Side-chain swaps in a minibinder against DNA polymerase III subunit beta

Our target was DNA polymerase III subunit beta from Candidatus Viridilinea mediisalina, possibly a single domain of it: MATKPSLETIILRLQQLMPEIISEYSVKKIFVFGSYARHEQRDDSDLDLLVTFYTKPGLLKYIALEQYLSDMLGIPVDLVMESALRPEVATHVYADLIHV

We started from this 89-residue minibinder: MDEEELRELIEKLIDKLKEDGNWWFADQFEELEEEAEDEDELLAVLFIMADVGSRFPSLSPIADPWKKSKKAKKAFRKKLRRYEREAKR

Predicted starting complex, target first:
């Protein structure tokens, strides 16, 4: 049975993808948060990534990035723009961040 | 659901985004709706709204069922592939 990759493996794969992510999508920073960052992920957990951009993309490009990361990592990715964080959830998100 | 009904639903969700102050997403979805030429493209817009809808509690009850729609998911994948082809030009 296939197991989901470890957080360490996810970070290594993201680091390998960073040149393309930066150049093609204008990404500034990516962080892992949520259940994966807390080591509480389950088999059905999405990978929560927080992202910032040098230049904010249009919506289709943003969704294309999310799909690209999901495909390359083999895990459903929930990509969150820092500018879209609601104040009531931001405290919990910032408490868990792991810089990629 | 026909094209007119799909547009009314999308516009209702856009209004909820505006009421919550989520202007960037509201503007983006308005553009996508305006560019949509048929039912499939409108279904793709709804799927995208459902995909991001977990971040917006006001959208979730209405949009979330569309994440389970095979027809909407197929339309979304078609739209994304077209976008990616055109971006390479």
């Amino acid at each position: 049975m296939a197991t989901k990759p470890s957080l360490e493996t996810i970070i290594l794969r993201l680091q390998q993808l960073m040149p393309e992510i930066i150049s093609e999508y204008s990404v500034k920073k990516i962080f892992v948060f949520g259940s994966y960052a807390r080591h509480e992920q389950r088999d059905d957990s999405d990978l929560d990534l927080l992202v910032t951009f040098y230049t904010k993309p249009g919506l289709l490009k943003y969704i294309a990035l999310e799909q690209y990361l999901s495909d390359m990592l083999g895990i459903p990715v929930d990509l969150v723009m820092e500018s879209a964080l609601r104040p009531e959830v931001a405290t919990h998100v910032y408490a868990d961040l792991i810089h990629v | 659901m026909d094209e007119e009904e799909l547009r009314e639903l999308i516009e209702k969700l856009i209004d909820k985004l505006k009421e919550d102050g989520n202007w960037w997403f509201a503007d983006q979805f308005e553009e996508l709706e305006e560019e949509a030429e048929d039912e499939d493209e409108l279904l793709a817009v709804l799927f995208i709204m459902a995909d991001v809808g977990s971040r917006f509690p006001s959208l979730s009850p209405i949009a979330d069922p569309w994440k389970k729609s095979k027809k909407a998911k197929k339309a979304f994948r078609k739209k994304l592939r077209r976008y990616e082809r055109e971006a390479k030009r």

Nothing here was measured at the bench: every structure and every effect on binding is a model's prediction.

1. Let's begin with R55Q/K79Y. The binder's R55 formed salt bridges with the target's E66 and D78 and hydrogen bonds with its L79 and R86, while K79 lay against the target's L60. With these swaps, predicted affinity rose, and the variant became the parent, the design to build on. Q55 hydrogen-bonded to the target's Y62 and L79 backbone and touched V80, and the binder's S54 picked up the target's D78. Y79 stayed on L60. Neutral hydrogen bonds and an aromatic ring may have suited these spots better than two positive charges.

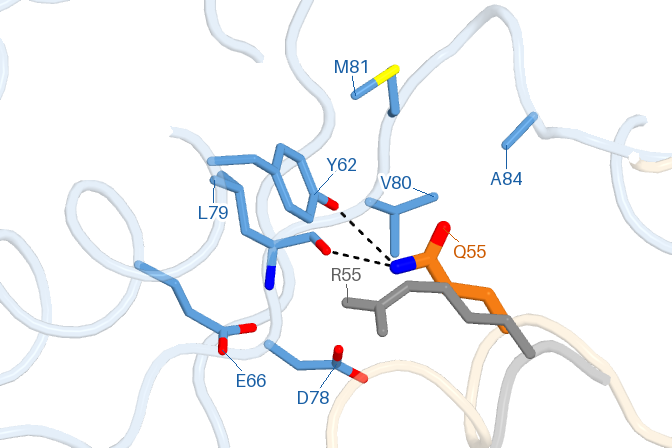
R55Q near the target's Y62, E66, D78, L79 and V80, with the old side chain gray, the new one orange and target residues blue. Each close-up shows one of several predicted models, with close polar atoms joined by dashes; the text follows the consensus of the predictions, so the two can differ.

2. Next came D51L/K78A. The binder's D51 sat close to the target's E66, acid beside acid, and K78 had no steady contact. The pair was likely beneficial for binding, and it joined the parent. L51 only grazed the target's I63, E66 and Q67, and A78 made no lasting contact, so I would suspect relief of charge repulsion more than new packing.

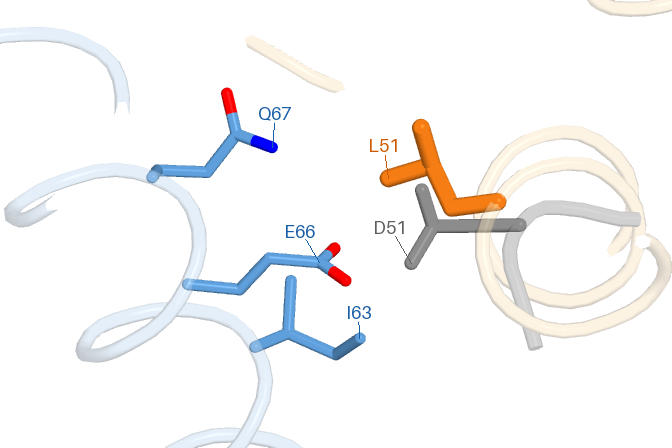
D51L beside the target's I63, E66 and Q67.

3. In S54I/Y83W, the outgoing serine had hydrogen-bonded to the target's D78, and the tyrosine had rested on its L60 and K61. The combination seemed unfavorable to predicted binding, so we kept the parent. W83 held the same partners, but I54 merely leaned on D78. Isoleucine offers a carboxylate no side-chain hydrogen bond, which may have been the cost.

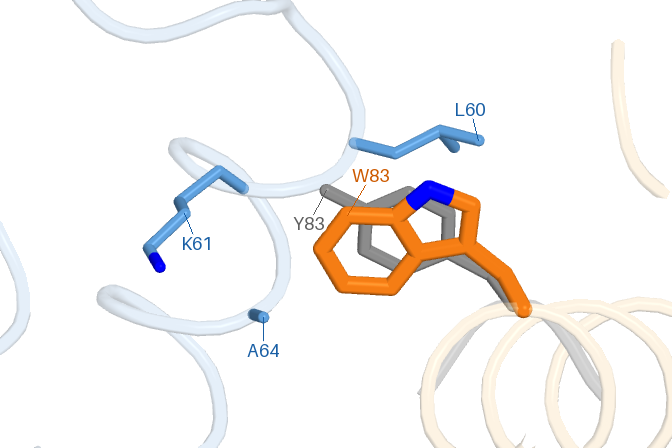
Y83W with the target's L60, K61 and A64.

4. E11K/V45I/Y83W combined two positions lacking steady target contacts with that same tyrosine on the target's L60 and K61. So, this variant versus the parent: it was predicted to bind tighter, and all three swaps were carried forward. W83 again covered L60 and K61, K11 and I45 stayed off the target, and the binder's F25 lost the target's M81. The larger ring may have helped, though it was never tested alone. Its success in this company cast further suspicion on S54I.

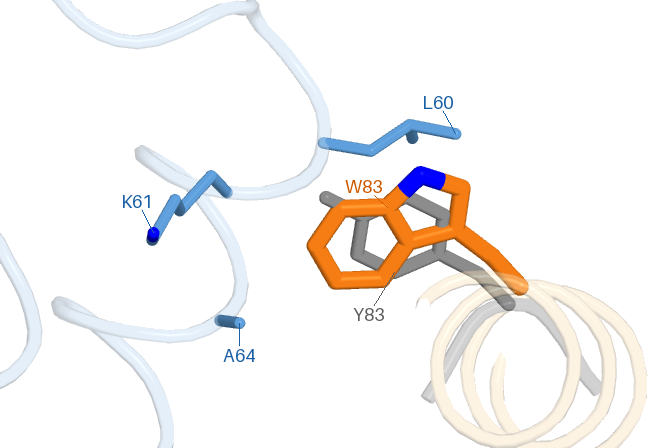
Y83W and the neighboring target residues L60, K61 and A64.

5. Then we had S54M/E84K, replacing the serine bonded to the target's D78 and a glutamate that just brushed its A64. Modelled affinity fell, and the parent stood. M54 touched D78 without a hydrogen bond, K84 still only brushed A64, and the binder's F25 regained the target's M81. Again, a greasy side chain was plausibly a poor partner for an acid.

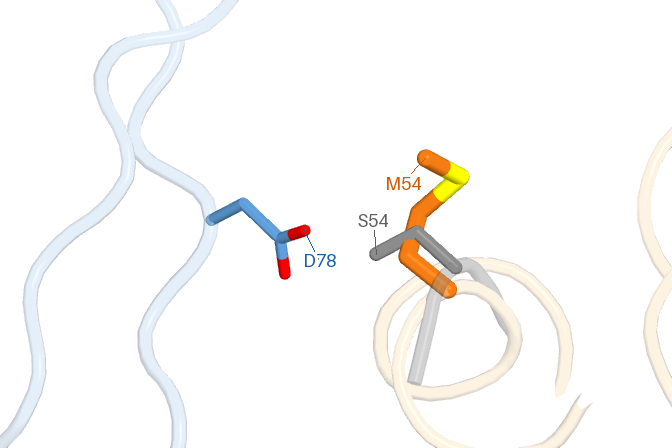
S54M next to the target's D78.

6. F25L/L80P changed a phenylalanine lying on the target's L59 and Y62 and a leucine lying on its A64. These swaps were likely very detrimental to binding, and we dropped them. The model could not place the variant reliably, so I have no new contacts to show you. Proline may have disrupted the binder's fifth helix, and leucine offered less surface than phenylalanine.

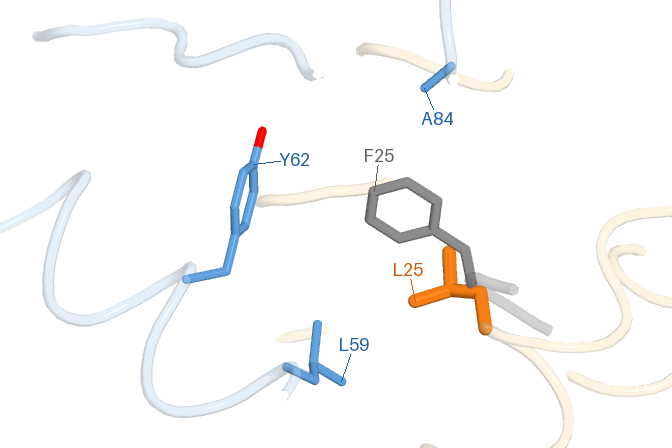
F25L with the target's L59, Y62 and A84.

7. Now consider L51K/Q55Y. The leucine had skimmed the target's I63, E66, Q67 and D78, and the glutamine had bonded to its Y62 and L79 backbone while touching V80. In the prediction, the pair seemed unfavorable to binding, and the parent stayed. K51 reached I63 and made a salt bridge with E66, but Y55 lay against D78 and V80 with neither of glutamine's hydrogen bonds. Apparently the new bridge was not enough to compensate.

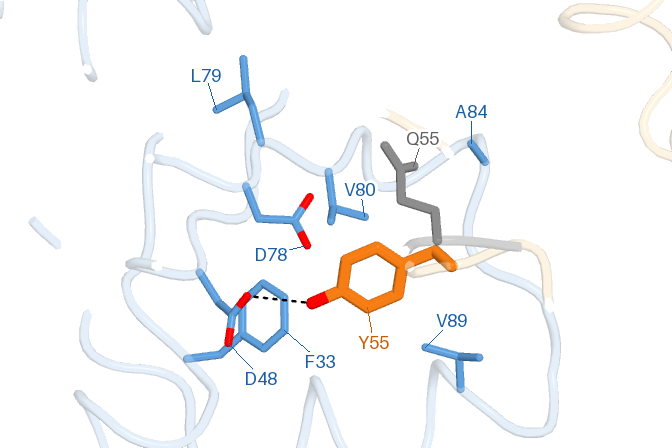
Q55Y among target residues including D78, L79 and V80.

8. Q55N/E84Y shortened that glutamine, with its bonds to the target's Y62 and L79, and replaced the glutamate at the fringe of A64. Against the parent, this variant was predicted to bind much more weakly, and we set it aside. N55 kept L79 and V80 but lost Y62, perhaps because it was one carbon too short. Y84 settled onto the target's A64 while the binder's L80 came off it, so either swap could have hurt.

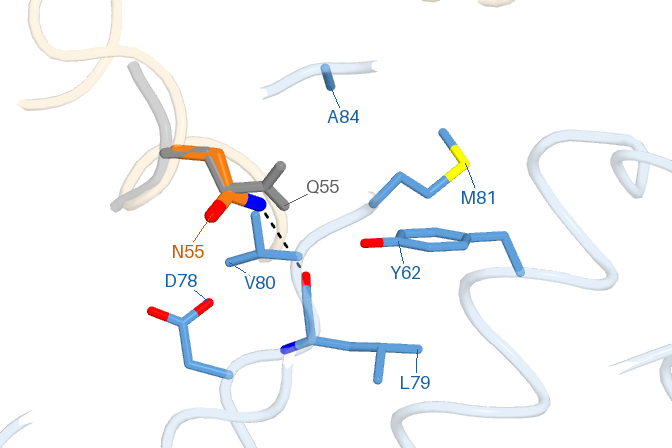
Q55N near the target's Y62, L79, V80 and M81.

9. I48M/L51Y/S54Y/Q55V rewrote much of the binder's third helix. I48 had contacted the target's I63, L51 had skimmed the area around E66, S54 had bonded to D78, and Q55 to Y62 and L79. Computed affinity dropped sharply, leaving the parent in place. No trustworthy arrangement of the complex emerged. Removing the serine and glutamine while adding two bulky rings may have been too much, but we could not apportion blame.

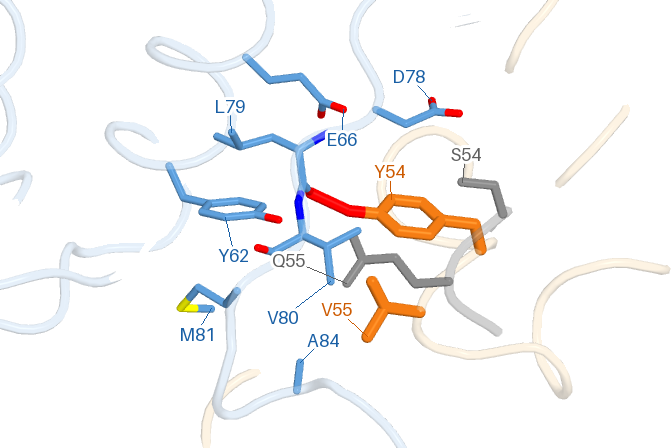
Q55V and S54Y with the target's Y62, E66, D78, L79 and V80.

10. In D20Q/L51A/Y79N, the aspartate had no steady partner, the leucine was lightly touching the target around I63 and E66, and the tyrosine covered its L60. The set was likely highly detrimental to binding and was not kept. A51 contacted I63, but Q20 found no partner and N79 left L60. The binder's Q28 lost its bond to the target's L59 backbone, and W83 lost the target's K61. Despite gains elsewhere, including a salt bridge from binder K67 to target D46, uncovering the L59 to K61 stretch probably mattered more.

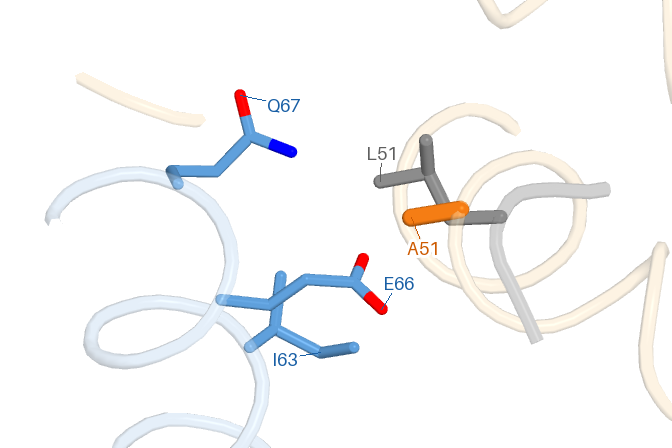
L51A beside the target's I63, E66 and Q67.

11. S54Y/E84F put rings in place of the serine bonded to the target's D78 and the glutamate near its A64. It seemed strongly unfavorable to modelled binding, and the parent remained. Y54 contacted D78 and V80 and bonded to the target's L79 backbone, while F84 rested on A64. Notice that the variant gained contacts. The lost hydrogen bond to D78, or crowding by either ring, could have outweighed them.

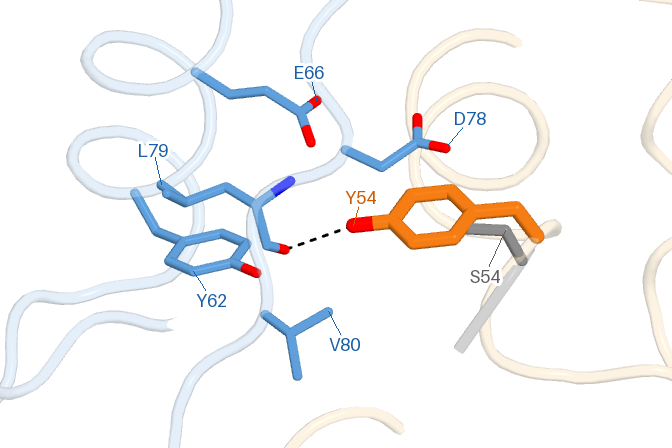
S54Y among the target's Y62, E66, D78, L79 and V80.

12. Of the residues changed in N22S/F25W/F56L/A87Q, only F25 had steady contacts, with the target's L59 and Y62. This variant was expected to bind tighter than the parent and took its place. W25 spanned the target's L59, M81 and A84 and hydrogen-bonded to the A84 backbone. S22 and L56 grazed the target's R86, and Q87 stayed clear. The binder's Q55 added a bond to the target's M81 backbone, and its I48 reached L59, though its W24 left G58. Tryptophan, with a broad ring and an NH donor, was my leading suspect among the four swaps.

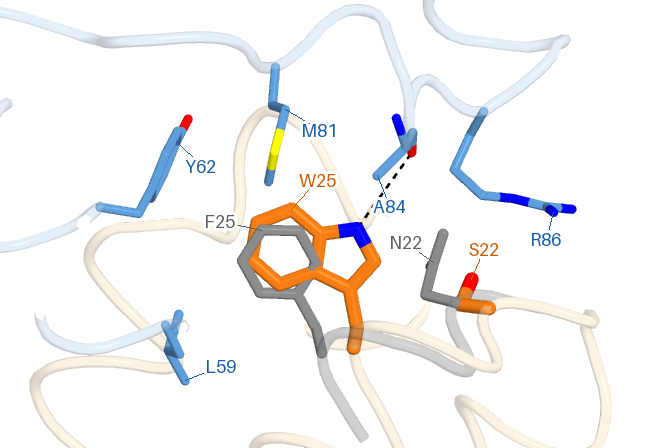
F25W and N22S with the target's L59, Y62, M81, A84 and R86.

13. S58A/E84K/K88A involved two loop residues without steady contacts and the glutamate that brushed the target's A64. With these swaps, predicted affinity went down, so we discarded them. K84 brushed A64 too, neither alanine engaged the target, and the binder's P57 gained the target's R86. The contacts did not explain the loss.

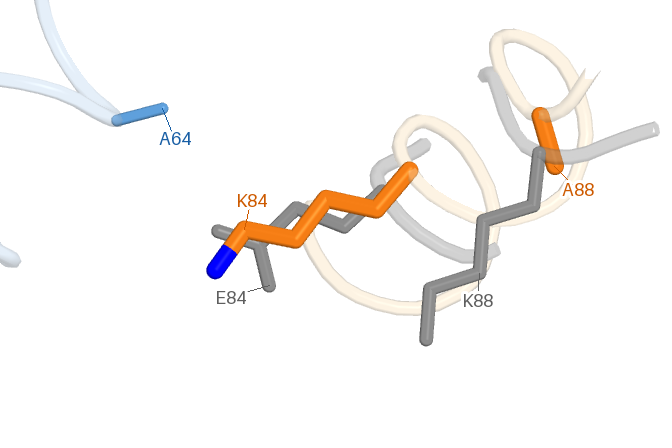
E84K and K88A, shown with the target's A64.

14. With E31R/R77K, neither original residue had a lasting hold on the target. The pair was likely detrimental to binding, and the parent was retained. R31 made no steady contact, K77 just reached the target's Q67, and the binder's Q55 lost its bond to the target's M81 backbone. Any effect was presumably indirect.

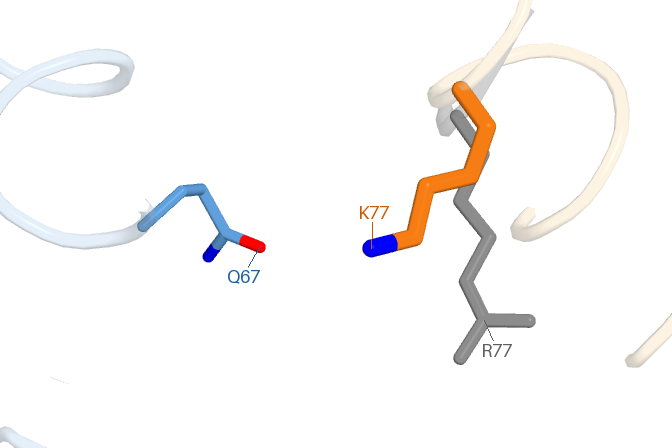
R77K near the target's Q67.

15. W24Y/W25H shrank two neighboring tryptophans. W24 had lain across the target's K56, L59 and M81, and W25 across L59, M81 and A84, bonding to the A84 backbone. The change seemed very unfavorable to computed binding and went no further. Y24 kept K56 and M81 and bonded to the target's P57 and L59 backbone, but H25 hardly reached L59 and M81. The binder also lost its hydrogen bonds from D20 to R86 and from Q55 to M81. Smaller, more polar rings probably covered this hydrophobic patch poorly.

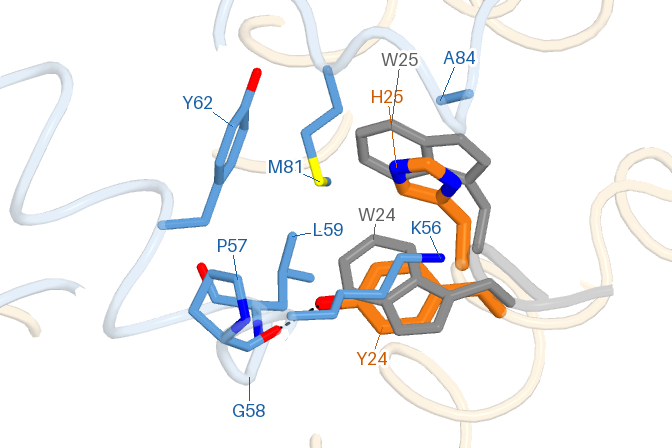
W24Y and W25H with the target's K56, P57, L59, M81 and A84.

16. Before D20S/L80I, the binder's D20 bonded through its backbone to the target's R86, albeit near the like-charged E88, and L80 contacted the target's A64 and Q67. Compared with the parent, the variant was predicted to bind far more weakly, and we left it behind. S20 had no steady partner, I80 only skimmed the target's L60 and I63, and the binder's W25 slipped off the target's A84. Isoleucine branches closer to the backbone and may have fitted worse, though the lost R86 bond could also have counted.

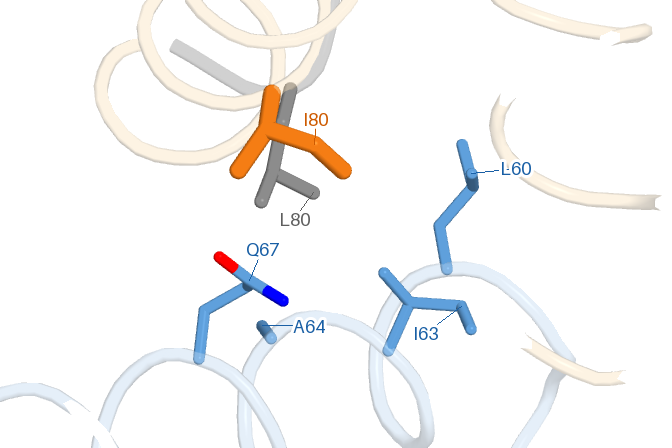
L80I among the target's L60, I63, A64 and Q67.

17. Q28F/L32I replaced a glutamine that touched the target's L59 and bonded to its backbone, and a leucine resting on its L60. Predicted affinity fell steeply, and the parent held. The model found no dependable binding position. Phenylalanine cannot supply that hydrogen bond, and isoleucine may have fitted L60 less well, but both explanations were conjecture.

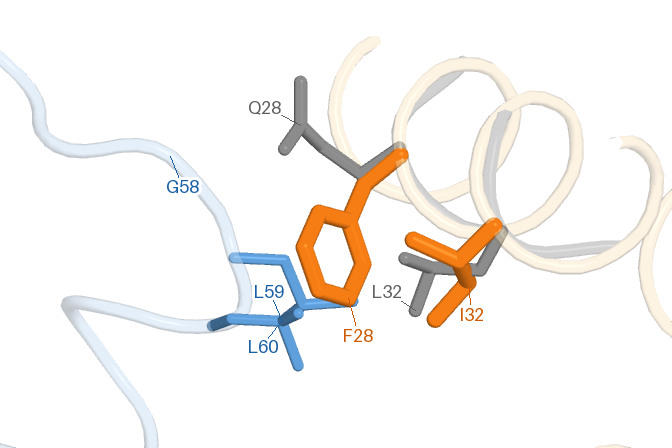
Q28F and L32I by the target's G58, L59 and L60, with the variant laid onto the parent's pose.

That left variant 12 as the best design, combining the swaps from variants 1, 2, 4 and 12. It was predicted to bind far better than the start, with a confidently modelled interface: MDEEELRELIKKLIDKLKEDGSWWWADQFEELEEEAEDEDELLAILFIMALVGSQLPSLSPIADPWKKSKKAKKAFRAYLRRWEREQKR

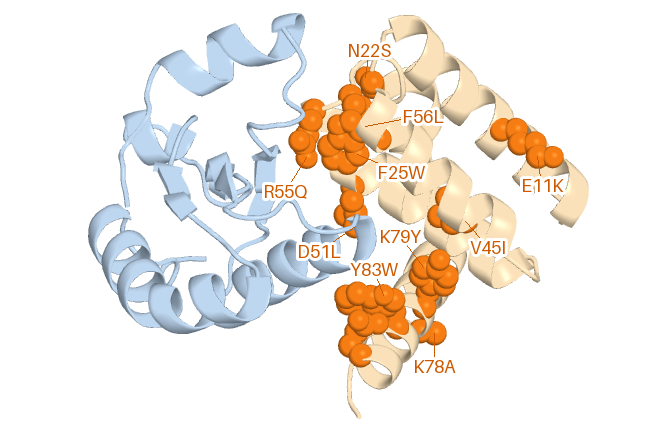
The whole final complex, with the target pale blue, the binder pale orange and side chains that differ from the start as orange spheres.

So what did this target want? The predictions favored broad hydrophobic cover of its L59, L60, I63 and M81. On the binder, that meant tryptophans at 24 and 25, supported by F29, L32 and I48, with aromatic Y79 and W83 over the target's L60. F76 and L80 rested on the target's helix around I63, A64 and Q67. They also favored neutral, well-placed hydrogen bonding: the binder's Q28 to the L59 backbone, S54 to D78, and Q55 to Y62 and the L79 and M81 backbone. At binder position 51, facing the target's E66, they preferred leucine to an acid.

Since swaps always came in groups, take the warnings as trends. The predictions argued against larger side chains at binder position 54, trading away glutamine at 28 or 55, shrinking the rings at 24, 25 or 79, and putting proline or isoleucine at 80. Lysine and aromatics at 84 appeared only in weaker predicted binders. Extra contacts seldom seemed to pay when an existing hydrogen bond was given up.